# Side-chain chemistry of a minibinder against a DUF7079 protein

The site considered here, on a DUF7079 domain-containing protein from Flavobacteriaceae, poses a mixed chemical problem. A helical stretch displays isoleucine, leucine and tyrosine side chains beside charged groups and accessible backbone. A binder must cover the nonpolar surface without leaving the neighboring polar groups buried and unpaired.

Target sequence: MKFDKMYDTLDIAKRKPIWVALSLFYLDTQLQKSDYLDIAFYAVLSPYTLMEIKEINRNEVFPVLYPNLTSIASEWDYFKEADLIKNIKKSLQKRNIIKKIELTITYYLYRGLLKYHWDNLDLAYRELLNNGHDDILKSLEQLKKRNTPFDFGDQLN

Starting minibinder, 81 residues: MEEGLSLKEIMKAYIRRRGGKEGPREEIKERLEGIKEALEFLEDLLDKTDDPEIKEYLKKMIKKVLKMYDEAVKALEEILR

Predicted complex (target, then binder):
């Protein structure tokens, strides 16, 4: 039981890097191949499949950030992580049936703006899995040097 | 959150994000597919929902999405001519 609660906290800590990585899809700037490789790297190291990451985007990130896809005058270089996390948590608490219908319609109307990003992420993801074994090992060694993956959960509470 | 940009603004966003490699014809076609998916979702839910308040909301949303469909078709016709 206590171990299961640690996994729940761990899941939140693992979710946050994926939220931040996915937020790059919502910037006004054109992403480069190296950006997609960075996002793919965090996806490969995460406990999630690419399919699950797509669902995390649809259900958790898109509802908060899609207005930035449609902004003409806004030139965001990045999203502040603390604000992003706060807004995602707040959005997840406010899901009545009307809101769920609204978000589903909105997703169908605007998901075409994300297709390019998913296509490039899929290519980078496959590249890392097929050809980047040594690069993955090097990145795991660097991640070990940076500390545990759960630091964010303790700091937010 | 509810109000989307006009079709022209959406097309500019598609072109900007893709570096201008795909033309407006393909962007409008993708938009039309999304509109069709939204309509199918709404019509299916309308048939399955018994709550009159939700039914009325769904009918309002169907009208809004149909207007978007008409605008997208007109835009596509203008590009094809």
């Amino acid at each position: 039981m206590k171990f299961d609660k640690m996994y729940d906290t761990l899941d939140i800590a693992k979710r946050k890097p994926i939220w931040v990585a996915l937020s790059l899809f919502y910037l006004d700037t054109q992403l480069q191949k190296s950006d997609y490789l960075d996002i793919a790297f965090y996806a490969v190291l995460s406990p999630y499949t690419l399919m699950e990451i797509k669902e995390i985007n649809r259900n958790e990130v898109f509802p908060v950030l899609y207005p930035n896809l449609t902004s003409i005058a806004s030139e965001w270089d990045y999203f502040k992580e603390a604000d992003l996390i706060k807004n995602i948590k707040k959005s997840l608490q406010k899901r009545n049936i009307i809101k769920k219908i609204e978000l589903t319609i909105t997703y169908y109307l605007y998901r075409g703006l994300l297709k390019y990003h998913w296509d490039n992420l899929d290519l980078a993801y496959r590249e890392l899995l097929n050809n980047g074994h040594d690069d993955i090992l090097k990145s795991l060694e660097q991640l070990k040097k940076r500390n545990t993956p759960f630091d964010f959960g303790d700091q937010l509470n | 959150m509810e109000e989307g940009l006009s079709l022209k603004e959406i097309m500019k966003a598609y072109i900007r994000r893709r570096g201008g490699k795909e033309g407006p014809r393909e962007e409008i076609k993708e938009r039309l597919e999304g509109i069709k998916e939204a309509l199918e979702f709404l019509e299916d839910l309308l048939d399955k929902t018994d709550d009159p308040e939700i039914k009325e909301y769904l009918k309002k949303m169907i009208k809004k999405v149909l207007k978007m469909y008409d605008e997208a078709v007109k835009a596509l016709e203008e590009i094809l001519r």

The binder's second and third helices lie against target residues I97 to R111, while its first helix and the adjoining loops reach target D28, L69, T70, G112 and L113. All structures and effects on binding are computed, and none has been tested by experiment. Mutations always refer to the binder, and each variant is built on the running best, initially the starting design.

## 1. E37→F, L45→Y, L58→Q

Binder E37, in helix 2, rests against target Y108 and forms a salt bridge with target R111. Binder L45 in helix 2 and L58 in helix 3 both contact target I101. The predicted interaction between the target and this variant suffers greatly.

The variant cannot be placed reliably on the target, so its contacts are unknown. Removing a charge pair while putting larger or more polar groups around an isoleucine could explain the loss, although the effects cannot be separated.

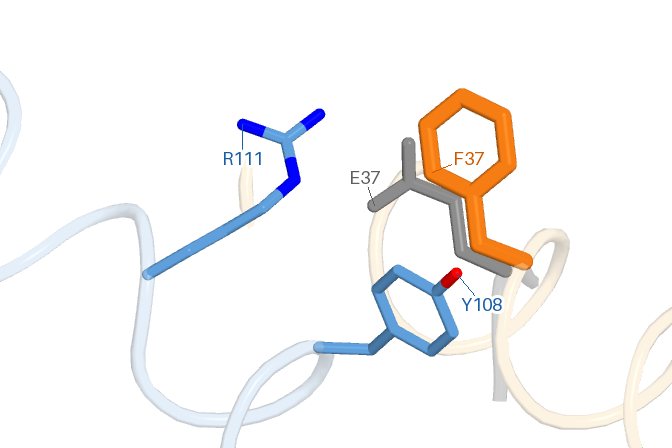
E37→F beside target Y108 and R111, with the old side chain in gray, the new one in orange and target residues in blue. Here and below, any dashes link polar atoms that lie close in one sampled model; the discussion ignores those that don't recur across predictions.

## 2. E9→V, E30→S

Binder E9, in helix 1, has no lasting target contact, and E30, in helix 2, only grazes target G112 and K115. Under these mutations, the predicted affinity hardly moves.

Binder V9 remains unengaged and S30 still grazes target G112. The binder shifts, losing the packing of Y14, R17 and R31 against target G112, L69 and L109, respectively. Neither glutamate appears essential here, and the starting design is retained.

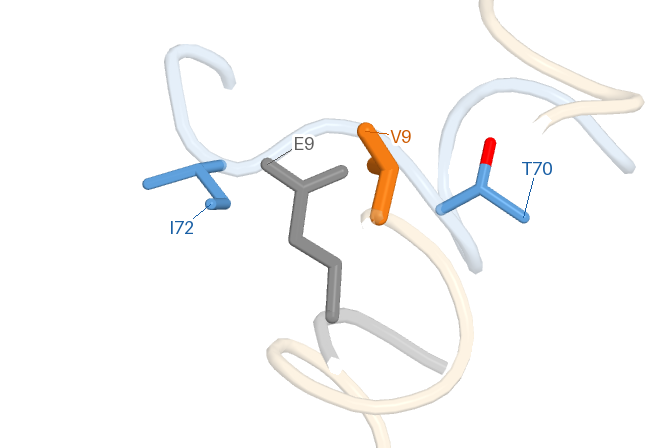
E9→V with target T70 and I72.

## 3. A13→L, I35→M

Binder A13, in helix 1, lightly touches target L69 and L113, as I35 in helix 2 does target L109. The computed verdict on enlarging both is roughly neutral for binding.

Binder L13 reaches target T70 and I72, and M35 settles against target L109. Binder M1 and R31 also gain contacts with target I105 and Y110, respectively. The added packing brings no clear predicted benefit, and the mutations are not kept.

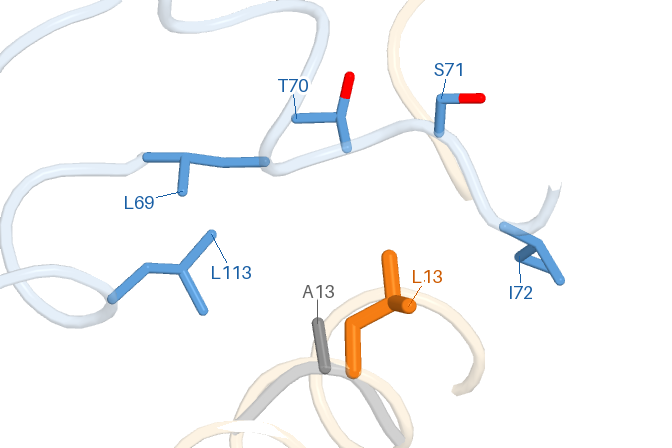
A13→L with target L69, T70, S71, I72 and L113.

## 4. L5→F, R16→K, R17→L

Binder loop residue L5 contacts target T70, and R16 in helix 1 pairs with target D28. Binder R17, in the following loop, also pairs with target D28, hydrogen-bonds to the target L27 backbone and touches target L69. With these mutations, predicted binding holds about steady.

Binder F5 moves to target L109, K16 preserves the salt bridge, and L17 lies against target L113 and H117. New packing may offset the lost polar bonds of R17. The running best is unchanged.

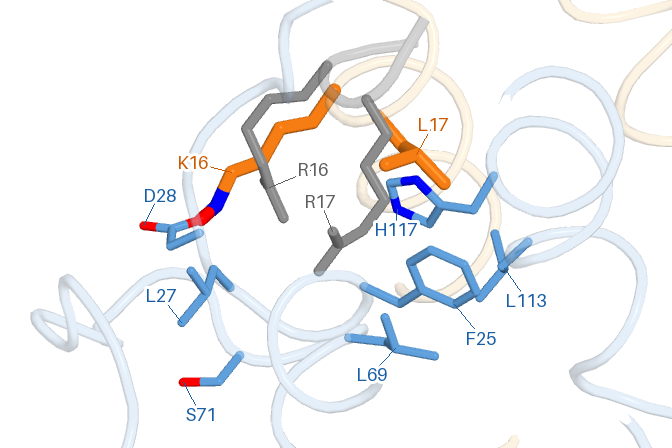
R17→L and R16→K with target residues including L27, D28, L113 and H117.

## 5. E30→A, A38→L

Both positions lie in helix 2, where E30 skims target G112 and K115, and A38 skims target I105, Y108 and L109. This variant's modeled binding falls far short of the running best.

No dependable bound arrangement emerges. Because serine is tolerated at position 30, the likelier cause is L38, which may be too bulky for the gap between the helices. Neither mutation is tested alone.

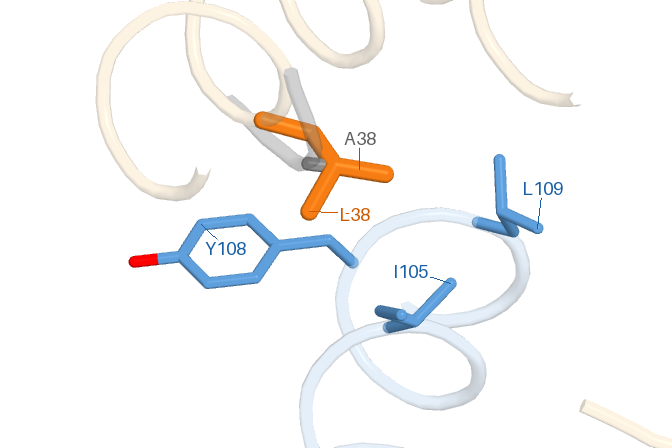
A38→L with target I105, Y108 and L109.

## 6. L5→D, Y57→W, M68→V

Binder L5 touches target T70. In helix 3, Y57 covers target I98 and I101, and M68 meets target L109. The modeled interaction with the target suffers.

Binder D5 disengages and V68 scarcely reaches target L109, while W57 keeps the tyrosine's partners and adds target E102. Binder L58 loses target I101, although E30 and A38 gain target K115 and Y108, respectively. Poorer coverage of the nonpolar surface plausibly outweighs these additions.

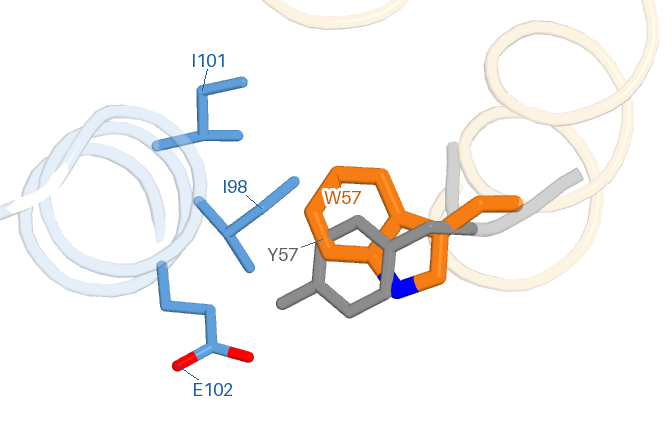
Y57→W with target I98, I101 and E102.

## 7. R17→Y, F41→L, M61→L

Binder R17 engages target L27, D28 and L69. Binder F41, in helix 2, spans target I101, T104, I105 and Y108, and M61 in helix 3 touches target I105. Under these mutations, the expected affinity moves sharply downward.

The variant's placement is too uncertain to assign contacts. Leucine probably cannot fill the space of the phenylalanine ring, and tyrosine cannot form a salt bridge, but each mutation's share is unknown.

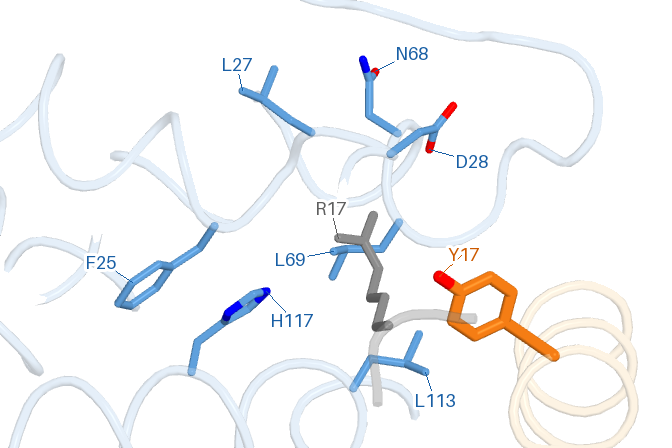
R17→Y, with the variant overlaid on the earlier pose, near target L27, D28, L69, L113 and H117.

## 8. E3→L, E30→T

Binder E3, in the N-terminal loop, has no persistent partner, and E30 brushes target G112 and K115. The change is predicted to be essentially neutral for binding.

Binder L3 stays free, and T30 sits against target G112. The pose shifts, and binder R31 no longer packs against target L109. These changes may cancel, and neither mutation is carried forward.

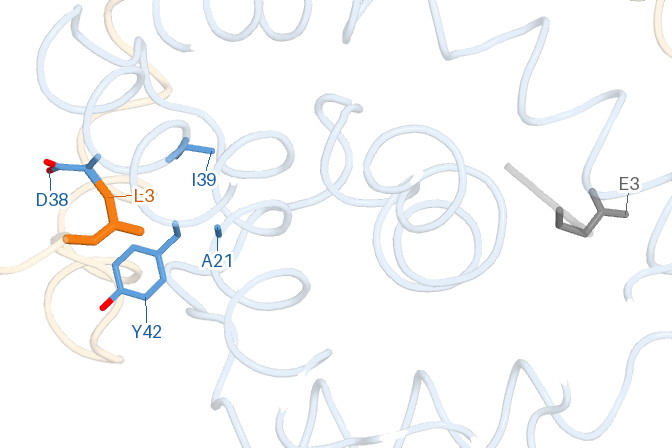
E3→L, with the old binder overlaid on the new pose, shown with target A21, D38, I39 and Y42.

## 9. R31→Y, E37→D

Binder R31, in helix 2, packs against target L109 and hydrogen-bonds to its backbone. Binder E37 touches target Y108 and pairs with target R111. With these mutations, predicted binding improves.

Binder Y31 keeps the packing without the hydrogen bond. Binder D37 retains the glutamate's contacts and also packs against target R111, while A13 and A38 gain target L113 and Y108, respectively. The shorter acid may let the helices approach more closely, though the tyrosine could also contribute. Both mutations enter the running best.

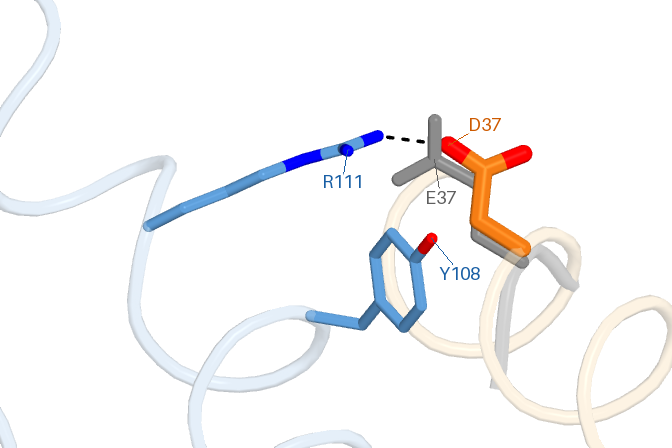
E37→D with target Y108 and R111.

## 10. R17→Y, F41→L

In the running best, R17 hydrogen-bonds to target H117 and the backbone of target F25 and L27, and touches target L69 and L113. Binder F41 still spans target I101, T104, I105 and Y108. This variant's predicted binding underperforms the running best by a wide margin.

Binder Y17 only rests against target H117, L41 fails to reach target I101, and A38 loses target Y108. Lost hydrogen bonds and reduced packing probably matter. Unlike variant 7, this one retains M61, so the pair suffices for a large predicted loss in this background.

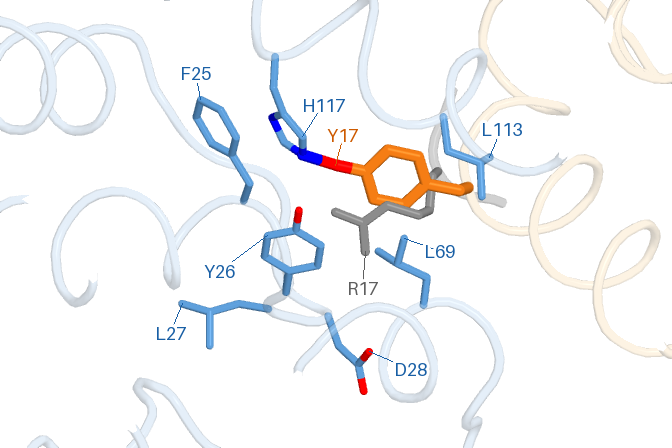
R17→Y with target residues including F25, L27, L69, L113 and H117.

## 11. A13→R, Y14→F, D37→E

Binder A13 contacts target T70 and L113. Its helix 1 neighbor Y14 covers target G112 and L113 and hydrogen-bonds to the backbone of target L109 and G112. Binder D37 engages target Y108 and R111. The computed interaction between target and variant suffers.

Binder R13 pairs with target D28 and bonds to the target S71 backbone. Lacking a hydroxyl, F14 keeps only its packing. Binder E37 preserves the salt bridge, but Y31 and A38 lose target L109 and Y108, respectively. The new polar bonds apparently fail to offset the missing hydroxyl and looser helix 2 packing.

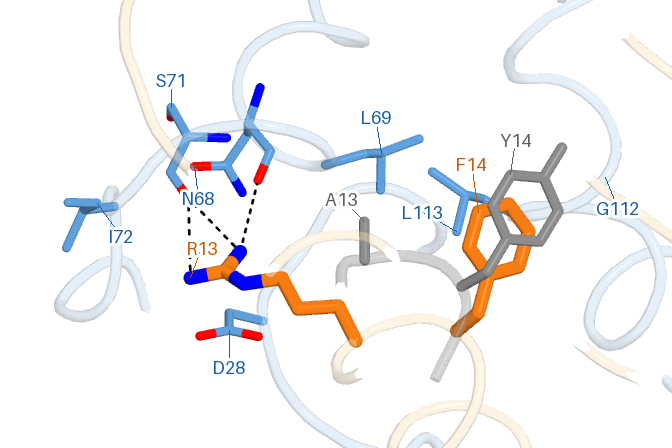
A13→R and Y14→F with target residues including D28, S71, G112 and L113.

## 12. D37→F, F41→A, M68→F

Binder D37 packs against target Y108 and R111 and pairs with the latter, F41 covers target I101, T104, I105 and Y108, and M68 meets target L109. Under these mutations, the modeled affinity drops steeply.

Binder F37 keeps the packing but not the salt bridge, A41 reaches only target Y108, and F68 remains on target L109. Binder L45 loses target I101, while I10 and I54 gain target L109 and I97, respectively. Rings added elsewhere seem unable to replace the ring at 41 and the charge at 37.

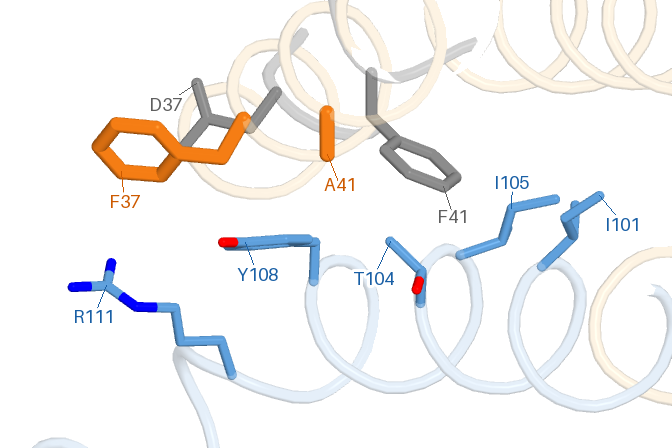
F41→A and D37→F with target I101, T104, I105, Y108 and R111.

## 13. L5→F, A13→P, Y31→H

Binder L5 now has no stable partner, A13 contacts target T70 and L113, and Y31 lies on target L109. The predicted effect is destabilizing for binding.

Binder F5 and I10 gain packing against target L109, H31 bonds to its backbone, and P13 touches target L69 and L113. Binder Y14 switches a backbone hydrogen bond from target L109 to L113, and binder R16 gains packing against target D28. Proline may distort helix 1, but the contacts alone do not explain the result.

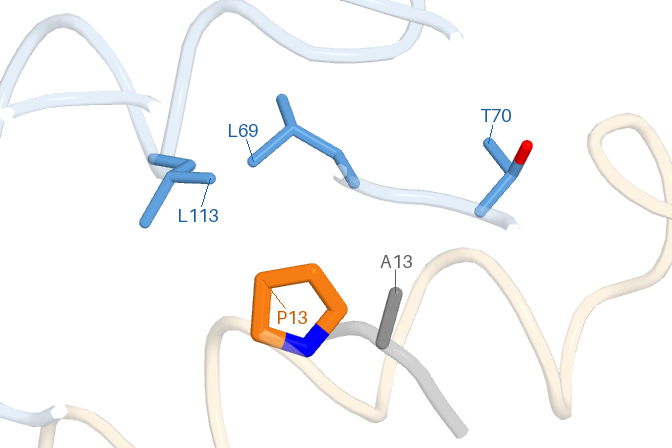
A13→P with target L69, T70 and L113.

## 14. R17→K, E33→K, L42→K

Binder R17 hydrogen-bonds to target F25, L27 and H117. In helix 2, E33 grazes target R111 and L42 contacts target I105. With these lysines, predicted binding weakens greatly.

The binder adopts a different pose, with K17 near the like-charged target R58, K33 unengaged and K42 just touching target V44. A charge facing target I105, and possibly repulsion from target R111, may disfavor the original arrangement.

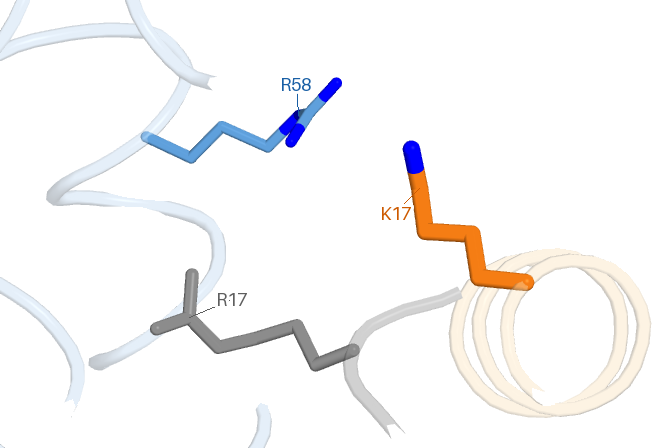
R17→K, with the old binder overlaid on the new pose, near target R58.

## 15. M1→H, E9→D, D47→A

At the binder's N-terminus, M1 grazes target E102. Binder E9 grazes target T70, and D47 in helix 2 has no consistent partner. This variant's predicted binding outperforms the running best.

Binder D9 now packs against target T70, while H1 and A47 make no lasting contact. Binder I10, R18 and I54 gain target L109, Q30 and I97, respectively, as binder Y31 loses target L109 and I54 loses target I98. A subtle reseating may be responsible, but no single mutation can be credited. All three are carried forward.

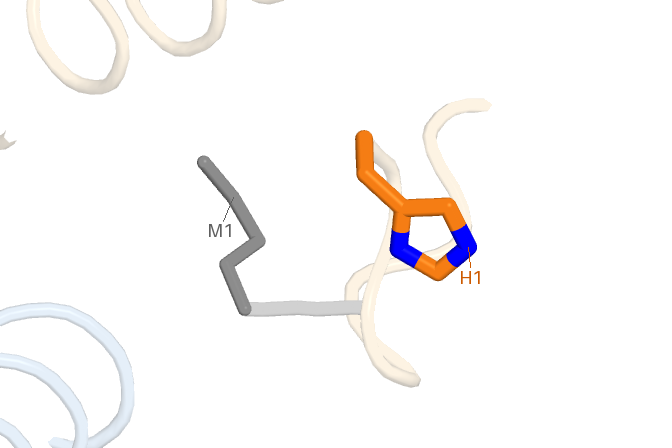
M1→H, with the old binder overlaid on the new pose and no target residue close enough to draw.

## 16. Y14→E, R17→F, D37→E

Binder Y14 bonds to the backbone of target L109 and G112 and covers target G112 and L113. Binder R17 now bonds to the target G112 backbone and touches target L113, while D37 engages target Y108 and R111. The predicted interaction with the target suffers severely.

Neither E14 nor F17 holds a target contact, although E37 keeps the aspartate's partners. Binder A13, R18 and E30 lose target T70, Q30 and G112, respectively. Helix 1 and its loop appear to disengage in part, despite a salt bridge gained between binder R16 and target D28.

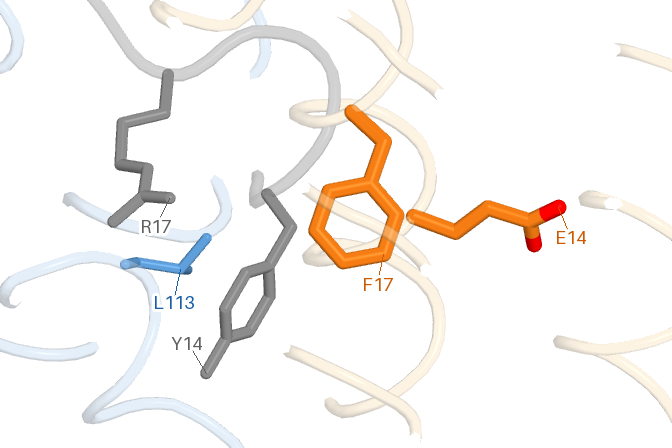
R17→F and Y14→E, with the old binder overlaid on the new pose, near target L113.

## 17. R17→L, E56→K

Binder R17 bonds to the target G112 backbone and lies against target L113, whereas E56 in helix 3 has no regular partner. Under these mutations, the expected affinity moves downward.

Binder L17 keeps only the packing, and K56 remains free. Binder Y14 trades its backbone bonds to target L109 and G112 for bonding to target L113, A13 moves from target T70 to L69, and binder L5 gains target L109. Disturbed hydrogen bonding is a plausible cause. However, R17→L is tolerated in variant 4, so its cost may depend on context, or E56→K may contribute.

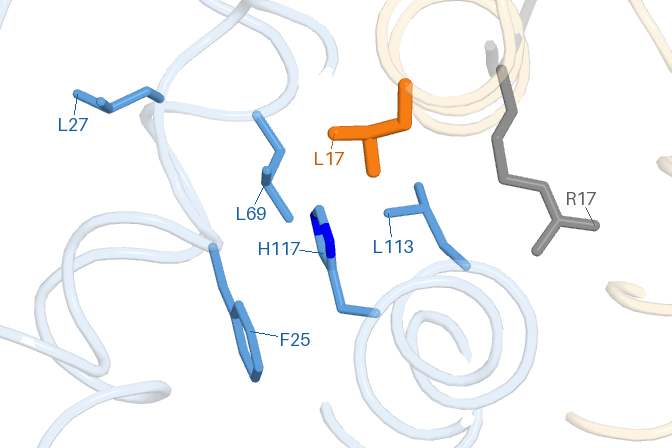
R17→L, with the old binder overlaid on the new pose, near target F25, L27, L69, L113 and H117.

## The resulting design and what the target favors

The best design overall is variant 15, which carries M1→H, E9→D, R31→Y, E37→D and D47→A. Its predicted binding is far better than that of the starting design, and its interface is modeled with confidence.

Final sequence: HEEGLSLKDIMKAYIRRRGGKEGPREEIKEYLEGIKDALEFLEDLLAKTDDPEIKEYLKKMIKKVLKMYDEAVKALEEILR

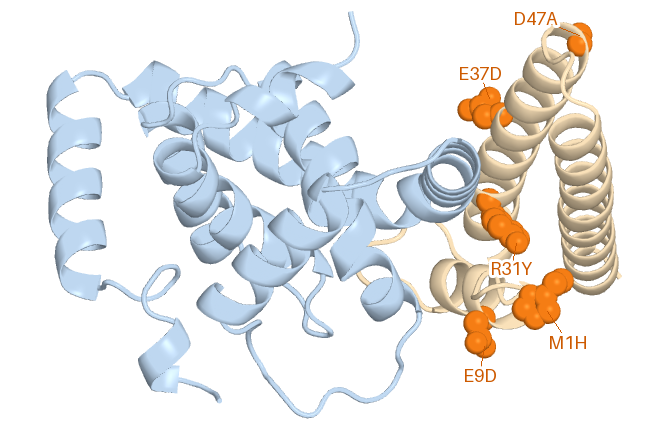
The final complex, with the target in pale blue, the binder in pale orange and side chains that differ from the start as orange spheres.

The predictions favor a continuous nonpolar face along the target's helical stretch. Binder F41 covers target T104, I105 and Y108, supported by L42 and M61 on target I105, by L45, Y57 and L58 on target I101, and by I10 and M68 on target L109. Position 41 appears to need a large ring and position 38 a small side chain. Beside them, an acid at 37, preferably aspartate, pairs with target R111.

Around target G112 and L113, the predictions favor side chains that both pack and hydrogen-bond to backbone, namely tyrosine at binder position 14 and, in most contexts, arginine at 17. Binder positions 3, 9 and 30 are more permissive. Because mutations always come in groups, these preferences are inferences. The predictions argue against shrinking F41, enlarging A38, removing the acid at 37 or the hydroxyl at 14, placing proline in helix 1, and pointing charged or polar groups at the target's isoleucines.